Recognition of an aminomethyltransferase C-terminal domain by an antibody Fv

A loop of alanine and glycine offers a binder little to grip beyond methyl groups and backbone. On this target, a bacterial aminomethyltransferase C-terminal domain-containing protein, such a loop lies among prolines, a tyrosine and acidic side chains. The problem was to cover the nonpolar patches without stranding polar groups away from water.

Target sequence: MGRQTLLKQKEAGPVKKLVGFELTEKGVPRQDYPVATAAGQPIGTVVTGLYAPSVDKYCGHAFVPPEYAAVGTPLQIIIRDKPKAAVVVKRPFYTPAYRK

Starting Fv: VH: EVQLQESGPSLVKPSQTLSLTCSVTGDSISLYGVSWIRKFPGNKLEYMGYIFMKRSTYYHPSLKSRISITRDTSKNQYYLQLNSVTTEDTATYYCARNNFAYWGQGTSVTVSS VL: DIVLTQSPATLSVTPGDSVSLSCRASQSVGKHLHWYQQKSHESPRLLIKYASTLESGIPSRFSGSGSGTDFTLSINSVETEDFGMYFCQQEFTSPVTFGGGTKLEIK

Co-folded model of the target and the binder:
């Protein structure tokens, strides 16, 4: 009974999924950068950031609640105190390694 | 239990700056952000912007040139500043948290000569 | 900006009726559409999140459906406490926007 109320008071819950994302605005995502909704609700954190040559974008992985894990879901990555637009994408977002 | 309470002047003259406070009890604001929303006469709701837990902000593009959202963690308060107000800024102003699950009771502001 | 168009603007019903309120988005918002109730002299109250998930503490006579651009809030057997304003809201894309509202009033 009381646990539901406590979870609603938190900005992020304990259940999370690992998703891939691509930035759609300029920015370099780094580990532990916050992930938020368009409403500014913090929902997760960046696990890794990288440049993905196959899609020519800065990308990464993040933990987010399942409600935000569907491919195509918009996210914001907070980079140097600025919200930067991103989108959930399919993983992996690379293919160049098999060319060697 | 977490409660949010808006406060500030109920009457502001055109061209002046509107300054509002959102006071939070029952939790520390250092780990949370807040959104500001206003409701115009006629029941139109407008999302004004937010301040994130690390002080980064987002402002609605139509307000960006005249809005400022700040906080003071030692007072457990958030602040809204809206410059150069007109009669069109007459509204009830709310702060809200947790994906709009928690709203303050609102504070009515009239902009009039 | 994503425009949310709610219809009808006013819905007059008798307690016990079942009703449906419509919200249409100008472009897809997936399931990121939320419903609020605001009674006179009260703050908005979250009813439905993510199109169809009932918020804790909200009566089961409320339900939501839809995805993409077309969404419906349904109230099965309206009670006298349900009269008031209903808003939809999207957080899919910045800026966050609200619908214009539907007034549910007693006939």
């Amino acid at each position: 009974m009381g646990r539901q109320t406590l979870l609603k008071q938190k900005e992020a819950g304990p259940v999370k999924k690992l998703v891939g994302f691509e930035l759609t605005e300029k920015g370099v995502p780094r580990q532990d950068y916050p992930v938020a909704t368009a409403a500014g609700q913090p929902i997760g954190t960046v696990v890794t950031g990288l440049y993905a040559p196959s899609v020519d974008k800065y990308c990464g992985h993040a933990f987010v609640p399942p409600e935000y894990a569907a491919v195509g879901t918009p996210l914001q990555i907070i980079i140097r105190d600025k919200p930067k637009a991103a989108v959930v994408v399919k993983r992996p977002f690379y293919t160049p390694a098999y060319r060697k | 239990e977490v409660q949010l309470q808006e406060s500030g002047p109920s009457l502001v003259k055109p061209s002046q700056t509107l300054s509002l406070t959102c006071s939070v009890t029952g939790d520390s604001i250092s780990l949370y952000g807040v959104s500001w929303i206003r409701k115009f006469p006629g029941n139109k709701l407008e999302y004004m912007g937010y301040i994130f837990m690390k002080r980064s902000t987002y402002y609605h593009p139509s307000l960006k040139s005249r809005i400022s959202i700040t906080r003071d963690t030692s007072k457990n308060q958030y602040y809204l500043q809206l410059n150069s107000v007109t009669t069109e800024d007459t509204a009830t102003y709310y702060c809200a948290r947790n994906n709009f699950a928690y709203w303050g009771q609102g504070t009515s502001v009239t902009v009039s000569s | 900006d994503i425009v949310l168009t709610q219809s009808p603007a006013t819905l007059s019903v008798t307690p016990g009726d079942s009703v449906s309120l419509s919200c249409r988005a100008s472009q897809s918002v997936g399931k990121h559409l939320h419903w609020y109730q605001q009674k006179s002299h009260e703050s908005p109250r979250l009813l439905i999140k993510y199109a169809s998930t009932l918020e804790s503490g909200i009566p089961s006579r409320f339900s939501g459906s839809g995805s993409g651009t077309d969404f419906t809030l349904s109230i099965n057997s309206v009670e006298t406490e349900d009269f008031g304003m209903y808003f939809c809201q999207q957080e899919f894309t910045s800026p966050v926007t609200f619908g214009g509202g539907t007034k549910l009033e007693i006939k």

H: and L: mark the antibody's heavy and light chains, target residues have no prefix, and numbering is sequential along each chain. All structures and effects on binding were computed, and none was tested experimentally. Each design was made from, and compared with, the best so far, called the reference.

1. H:R97->Y and H:F100->S replaced a salt bridge partner of E11 and a ring resting on A39. The modelled interface deteriorated sharply, leaving no reliable pose. Either lost contact could have been responsible.

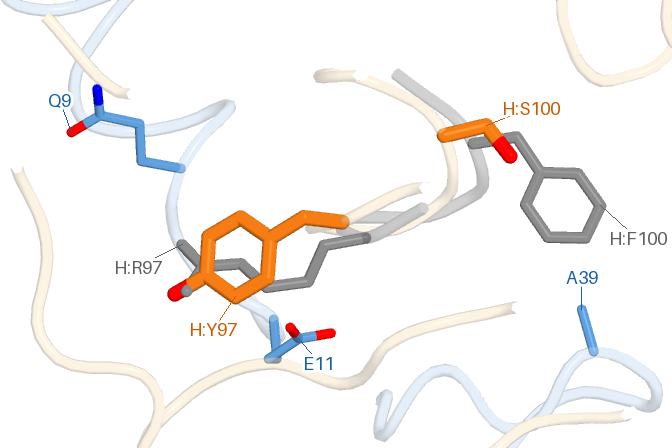
H:R97->Y and H:F100->S overlaid on the reference pose near Q9, E11 and A39, with old side chains gray, new ones orange and target residues blue. Only one of the repeated predictions is pictured each time, with dashes for its possible hydrogen bonds; some don't hold up in repeat predictions, and the text doesn't count them.

2. H:Y32->Q removed a ring lying against E11, and L:G30->Q added a side chain where there had been no steady contact. The calculation favored this design, which became the reference. H:Q32 made no lasting contact, while L:Q30 hydrogen-bonded to T73. The pose shifted, bringing H:R55 and H:S56 into new interactions with D81 at the cost of hydrogen bonds to A39 and Q76, so the gain may have reflected overall seating.

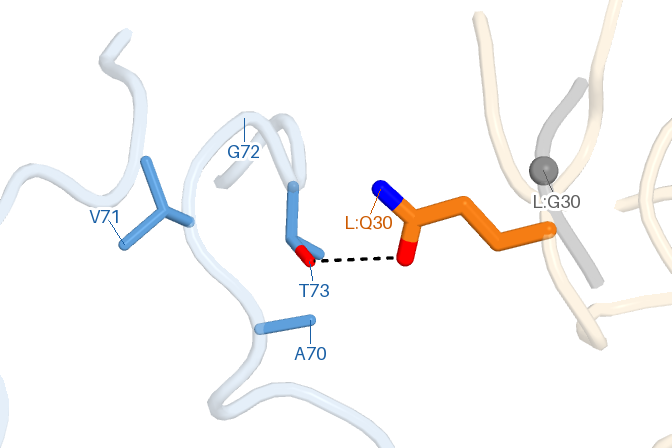
L:G30->Q beside A70, V71, G72 and T73.

3. H:F52->W enlarged a ring touching P34, P42 and I78, L:F92->A removed one covering T73 and P74, and L:T93->N altered a residue grazing A38 and P74. Predicted binding was far worse, and no dependable pose emerged. Crowding or lost proline packing were plausible causes.

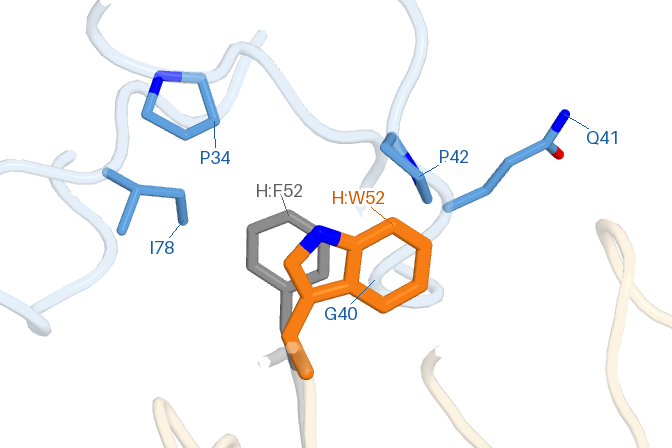
H:F52->W overlaid on the reference pose near P34, P42 and I78.

4. H:F52->L and L:F92->K replaced the same two rings, on the P42 and P74 patches respectively. The pair was strongly disfavored by the calculation and could not be placed with confidence. A charged lysine was probably a poor substitute for an aromatic face against proline.

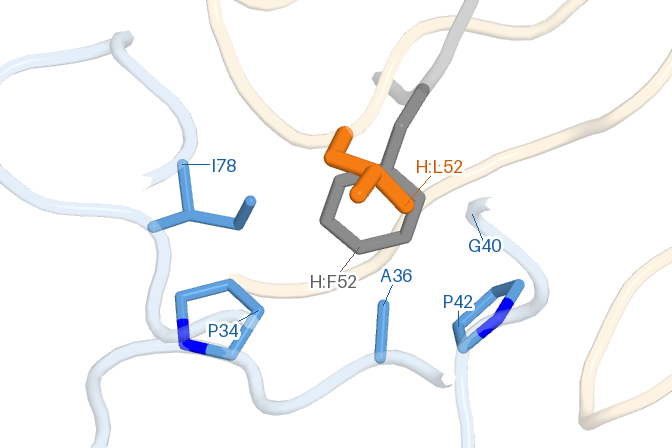
H:F52->L among P34, A36, P42 and I78.

5. H:N99->A, L:Y50->W and L:S94->P changed residues that respectively contacted Q41, lay against E67 and Y68, and brushed A38 and Q76. Together they were predicted to be very damaging. Hydrogen bonds to Q41 and Y68 survived and the proline met A38, but packing against Q41 and Y68 disappeared, suggesting a looser fit.

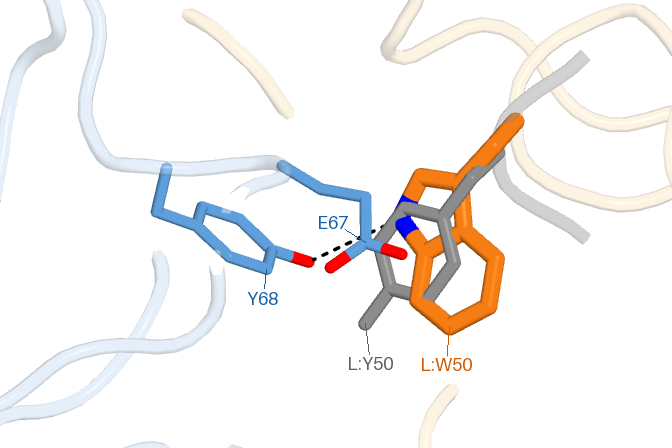
L:Y50->W beside E67 and Y68.

6. H:Q32->Y and L:Q30->G reversed design 2, giving up the T73 hydrogen bond, while L:E91->D shortened a side chain that bonded to and lay against Y68. The modelled interface deteriorated greatly, with no credible pose. Only L:D91 distinguished this design from the starting Fv, which implicated the shorter acid in that background.

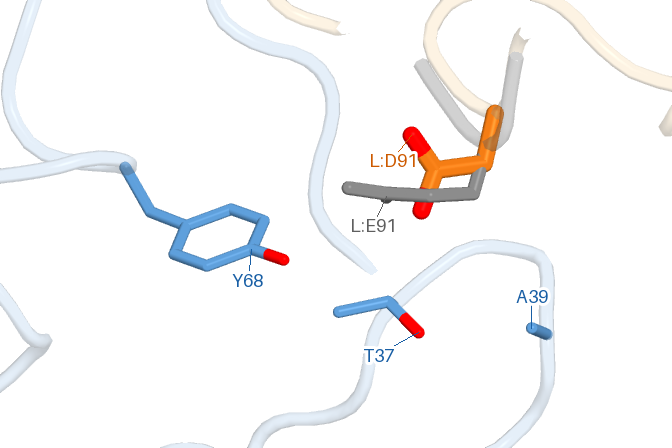
L:E91->D overlaid on the reference pose near T37, A39 and Y68.

7. H:N99->S trimmed a neighbor of Q41, and L:Y50->K replaced the ring spanning E67 and Y68. This design was predicted to bind worse. Lysine formed a salt bridge with E67, but Y68 lost its hydrogen bonds to both L:50 and L:E91, the latter turning to T37 and A39. H:S99 kept only its backbone bond to Q41. The new charge pair apparently could not repay these losses.

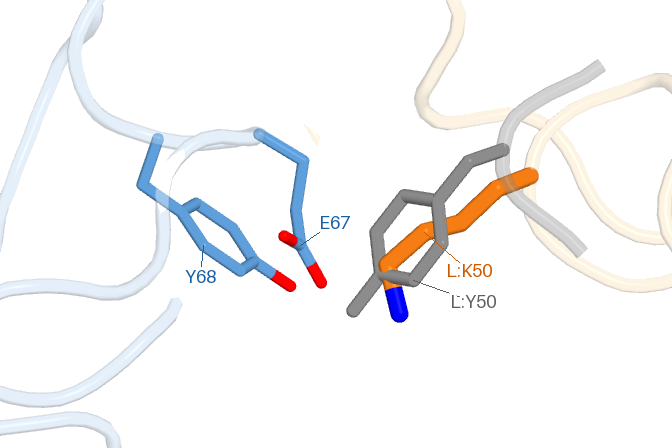
L:Y50->K beside E67 and Y68.

8. H:F52->L, at the P34, P42 and I78 patch, was combined with H:N98->S and L:T93->A, where the old residues only grazed Q41 and the A38/P74 pair, respectively. The modelled interface improved, and all three were carried forward. Leucine retained P42 and I78, H:M53 took over P34, and H:Y50 reached P83. H:S98 hydrogen-bonded to the A39 backbone and settled against G40 and Q41, while L:A93 stayed marginal. Smaller side chains may have allowed closer seating, and suspicion for design 4 now fell mainly on L:F92->K.

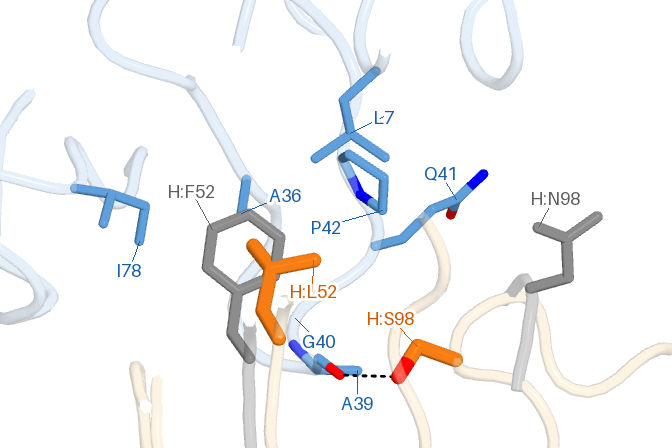
H:F52->L and H:N98->S near A39, G40, Q41, P42 and I78.

9. H:S56->A and L:H32->L removed hydrogen bonds to the backbones of D81 and E67, respectively. The pair was predicted to be advantageous and gave the new reference. Alanine nestled against I78, D81 and P83, leucine kept the packing with E67 and Y68, and L:Q30 gained a bond to the V71 backbone. Nonpolar fit seemingly outweighed the lost bonds, although neither mutation was tried alone.

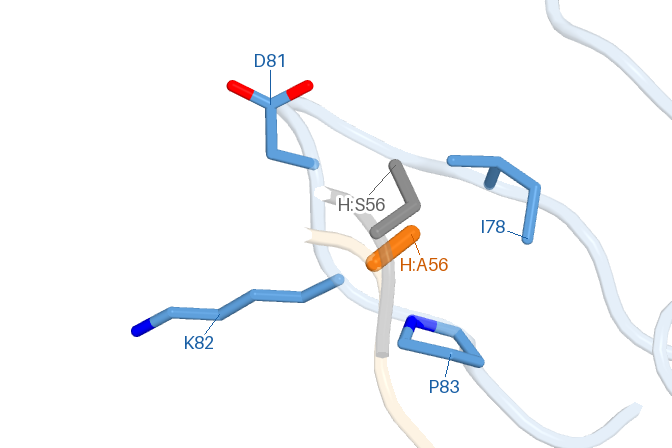
H:S56->A near I78, D81, K82 and P83.

10. H:N99->D and L:S94->A altered hydrogen-bond partners of Q41 and Q76. They were predicted to be tolerated, without gain, and the reference stood. Both bonds vanished, but aspartate still lay against Q41 and alanine met A38, perhaps in compensation.

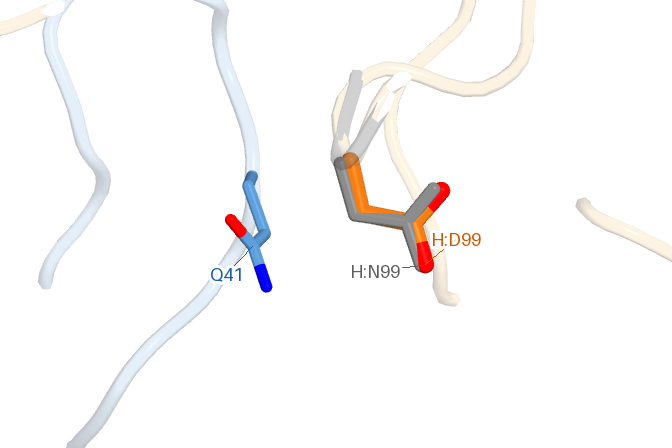
H:N99->D beside Q41.

11. L:E91->P, replacing a hydrogen-bond partner of Y68, joined H:N99->D and L:S94->A at the Q41 and Q76 contacts. The calculation showed no clear preference, so none was adopted. H:D99 stayed against Q41, while both new light-chain residues merely skimmed the target. The glutamate's bond thus appeared dispensable here.

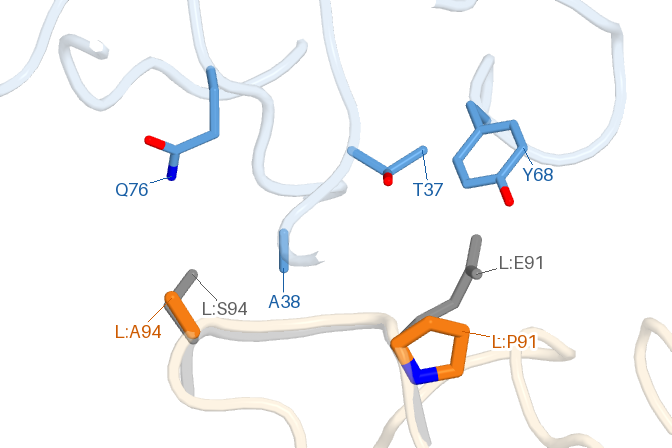
L:E91->P and L:S94->A near T37, A38, Y68 and Q76.

12. H:L31->R changed a residue in faint contact with P42, and L:S94->A again removed the Q76 bond. Predicted binding was essentially unchanged. Alanine rested on A38, and arginine remained at the fringe, where its charge could presumably stay solvated.

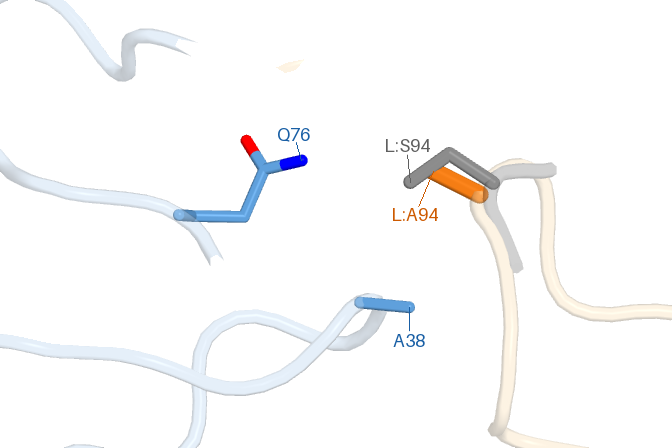
L:S94->A near A38 and Q76.

13. H:F100->P removed the ring on A39, and L:L32->I moved the branch point of a side chain touching E67 and Y68. The calculation strongly disfavored the result. Proline made no steady contact, isoleucine kept only Y68, and hydrogen bonds to Q41, V71 and Y68 were lost elsewhere. Lost packing or a distorted loop may have unsettled the wider interface.

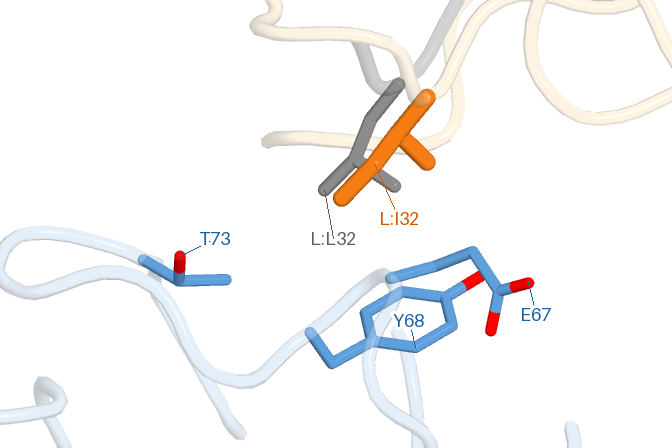
L:L32->I near E67, Y68 and T73.

14. H:R55->V removed a salt bridge to D81, while L:Y50->F and L:E91->Q changed both hydrogen-bond partners of Y68. The combination was predicted to be very harmful. Valine and phenylalanine preserved their local packing and glutamine lay against A39, but all three polar interactions disappeared, along with neighboring contacts to P83, E67 and T73. The losses probably compounded.

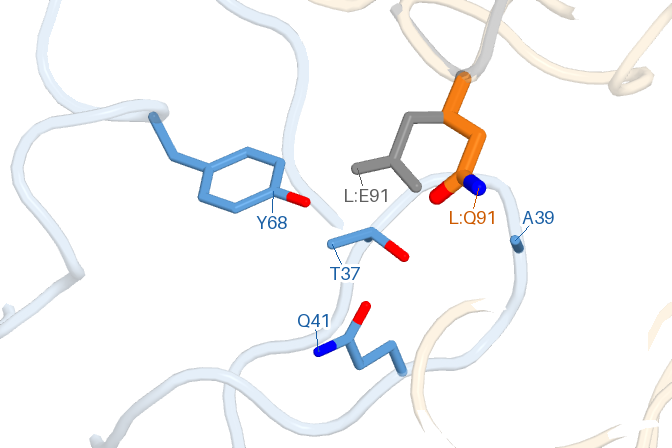
L:E91->Q near T37, A39, Q41 and Y68.

15. H:L31->R, H:N99->D and L:E91->P revisited residues adjoining P42, Q41 and Y68. The modelled interface deteriorated severely, although each mutation had been tolerated in other company. Neither new heavy-chain residue held a contact, proline touched only lightly, and H:Y50 and H:A56 lost P83. The contacts did not explain why this particular combination fared so differently.

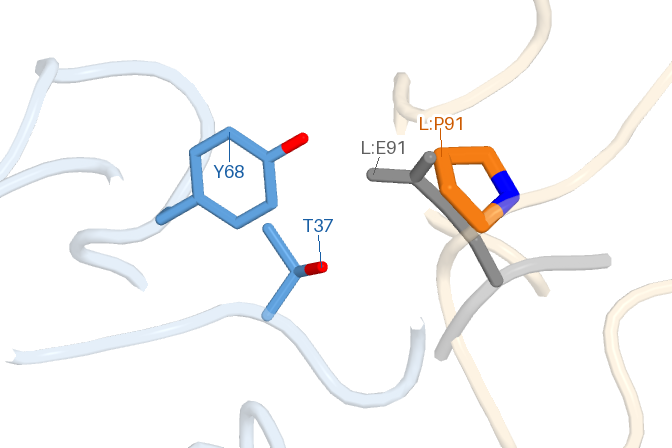
L:E91->P near T37 and Y68.

16. H:L31->S shortened the residue grazing P42, and L:Q30->G deleted hydrogen bonds to V71 and T73. The pair was predicted to be harmless but brought no benefit. Serine remained peripheral and glycine made no steady contact, suggesting that those bonds were worth little by this stage.

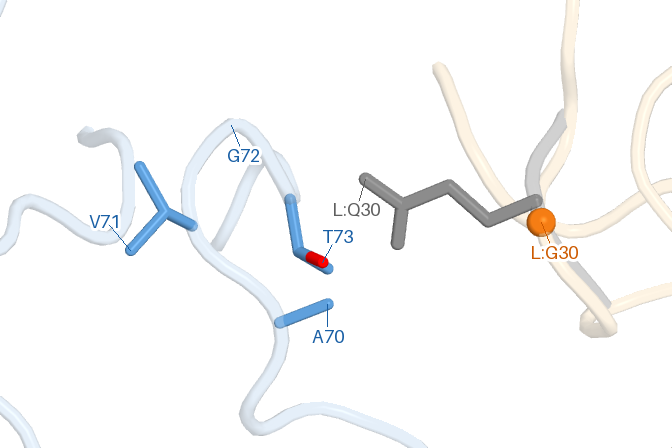
L:Q30->G beside A70, V71, G72 and T73.

17. H:N99->D and L:S94->A, at the Q41 and Q76 contacts, were accompanied by L:S52->T, at a position without a steady partner. The modelled interface neither improved nor deteriorated appreciably. Packing against Q41 and A38 repeated that of design 10, and threonine seemed a bystander.

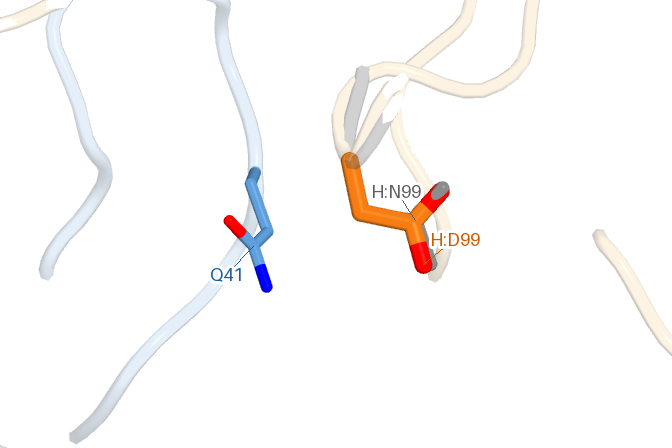
H:N99->D next to Q41.

18. H:S98->N replaced the serine bonded to A39 and fitted against G40 and Q41, while L:S94->A removed the Q76 bond. This design was predicted to bind about as well as the reference, which was retained. Asparagine only brushed Q41, alanine met A38, and L:E91 gained a bond to T37. Either these contacts compensated, or the serine had contributed less than its contacts suggested.

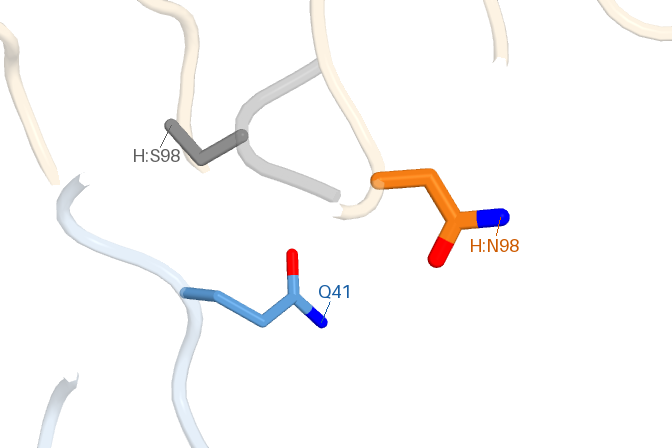
H:S98->N beside Q41, with the reference overlaid on the new pose.

Design 9 was the best overall, with a confidently modelled interface and far better predicted binding than the start. It carried H:Y32->Q, H:F52->L, H:S56->A, H:N98->S, L:G30->Q, L:H32->L and L:T93->A.

Final Fv: VH: EVQLQESGPSLVKPSQTLSLTCSVTGDSISLQGVSWIRKFPGNKLEYMGYILMKRATYYHPSLKSRISITRDTSKNQYYLQLNSVTTEDTATYYCARSNFAYWGQGTSVTVSS VL: DIVLTQSPATLSVTPGDSVSLSCRASQSVQKLLHWYQQKSHESPRLLIKYASTLESGIPSRFSGSGSGTDFTLSINSVETEDFGMYFCQQEFASPVTFGGGTKLEIK

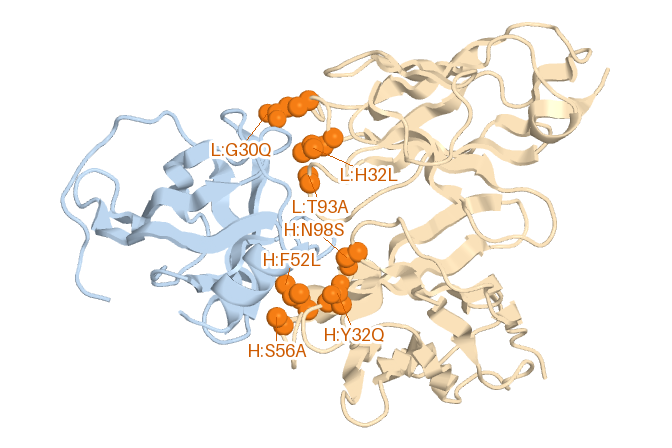
The final complex, with the target pale blue, the binder pale orange and side chains that differ from the start as orange spheres.

The predictions favored a binder that enclosed the A38–G40 loop with H:Y50, H:F100 and L:V96, while hydroxyls at H:35, H:47 and, less critically, H:98 met the A39 backbone. Around this center they favored compact nonpolar residues: leucine at H:52 and alanine at H:56 for the patch around I78, and leucine at L:32 for E67 and Y68. The best designs also kept L:F92 on P74, L:Y50 bonded to Y68, and H:R55 against D81.

Hydrogen bonds from L:30, L:94 and H:99 were negotiable, whereas L:91 depended on context. The calculation disfavored every design that replaced H:F100, L:F92 or L:Y50, although each included other mutations. On that evidence, the things to avoid were sacrificing these rings, even for a new salt bridge, and assuming that tolerated mutations would remain harmless when recombined.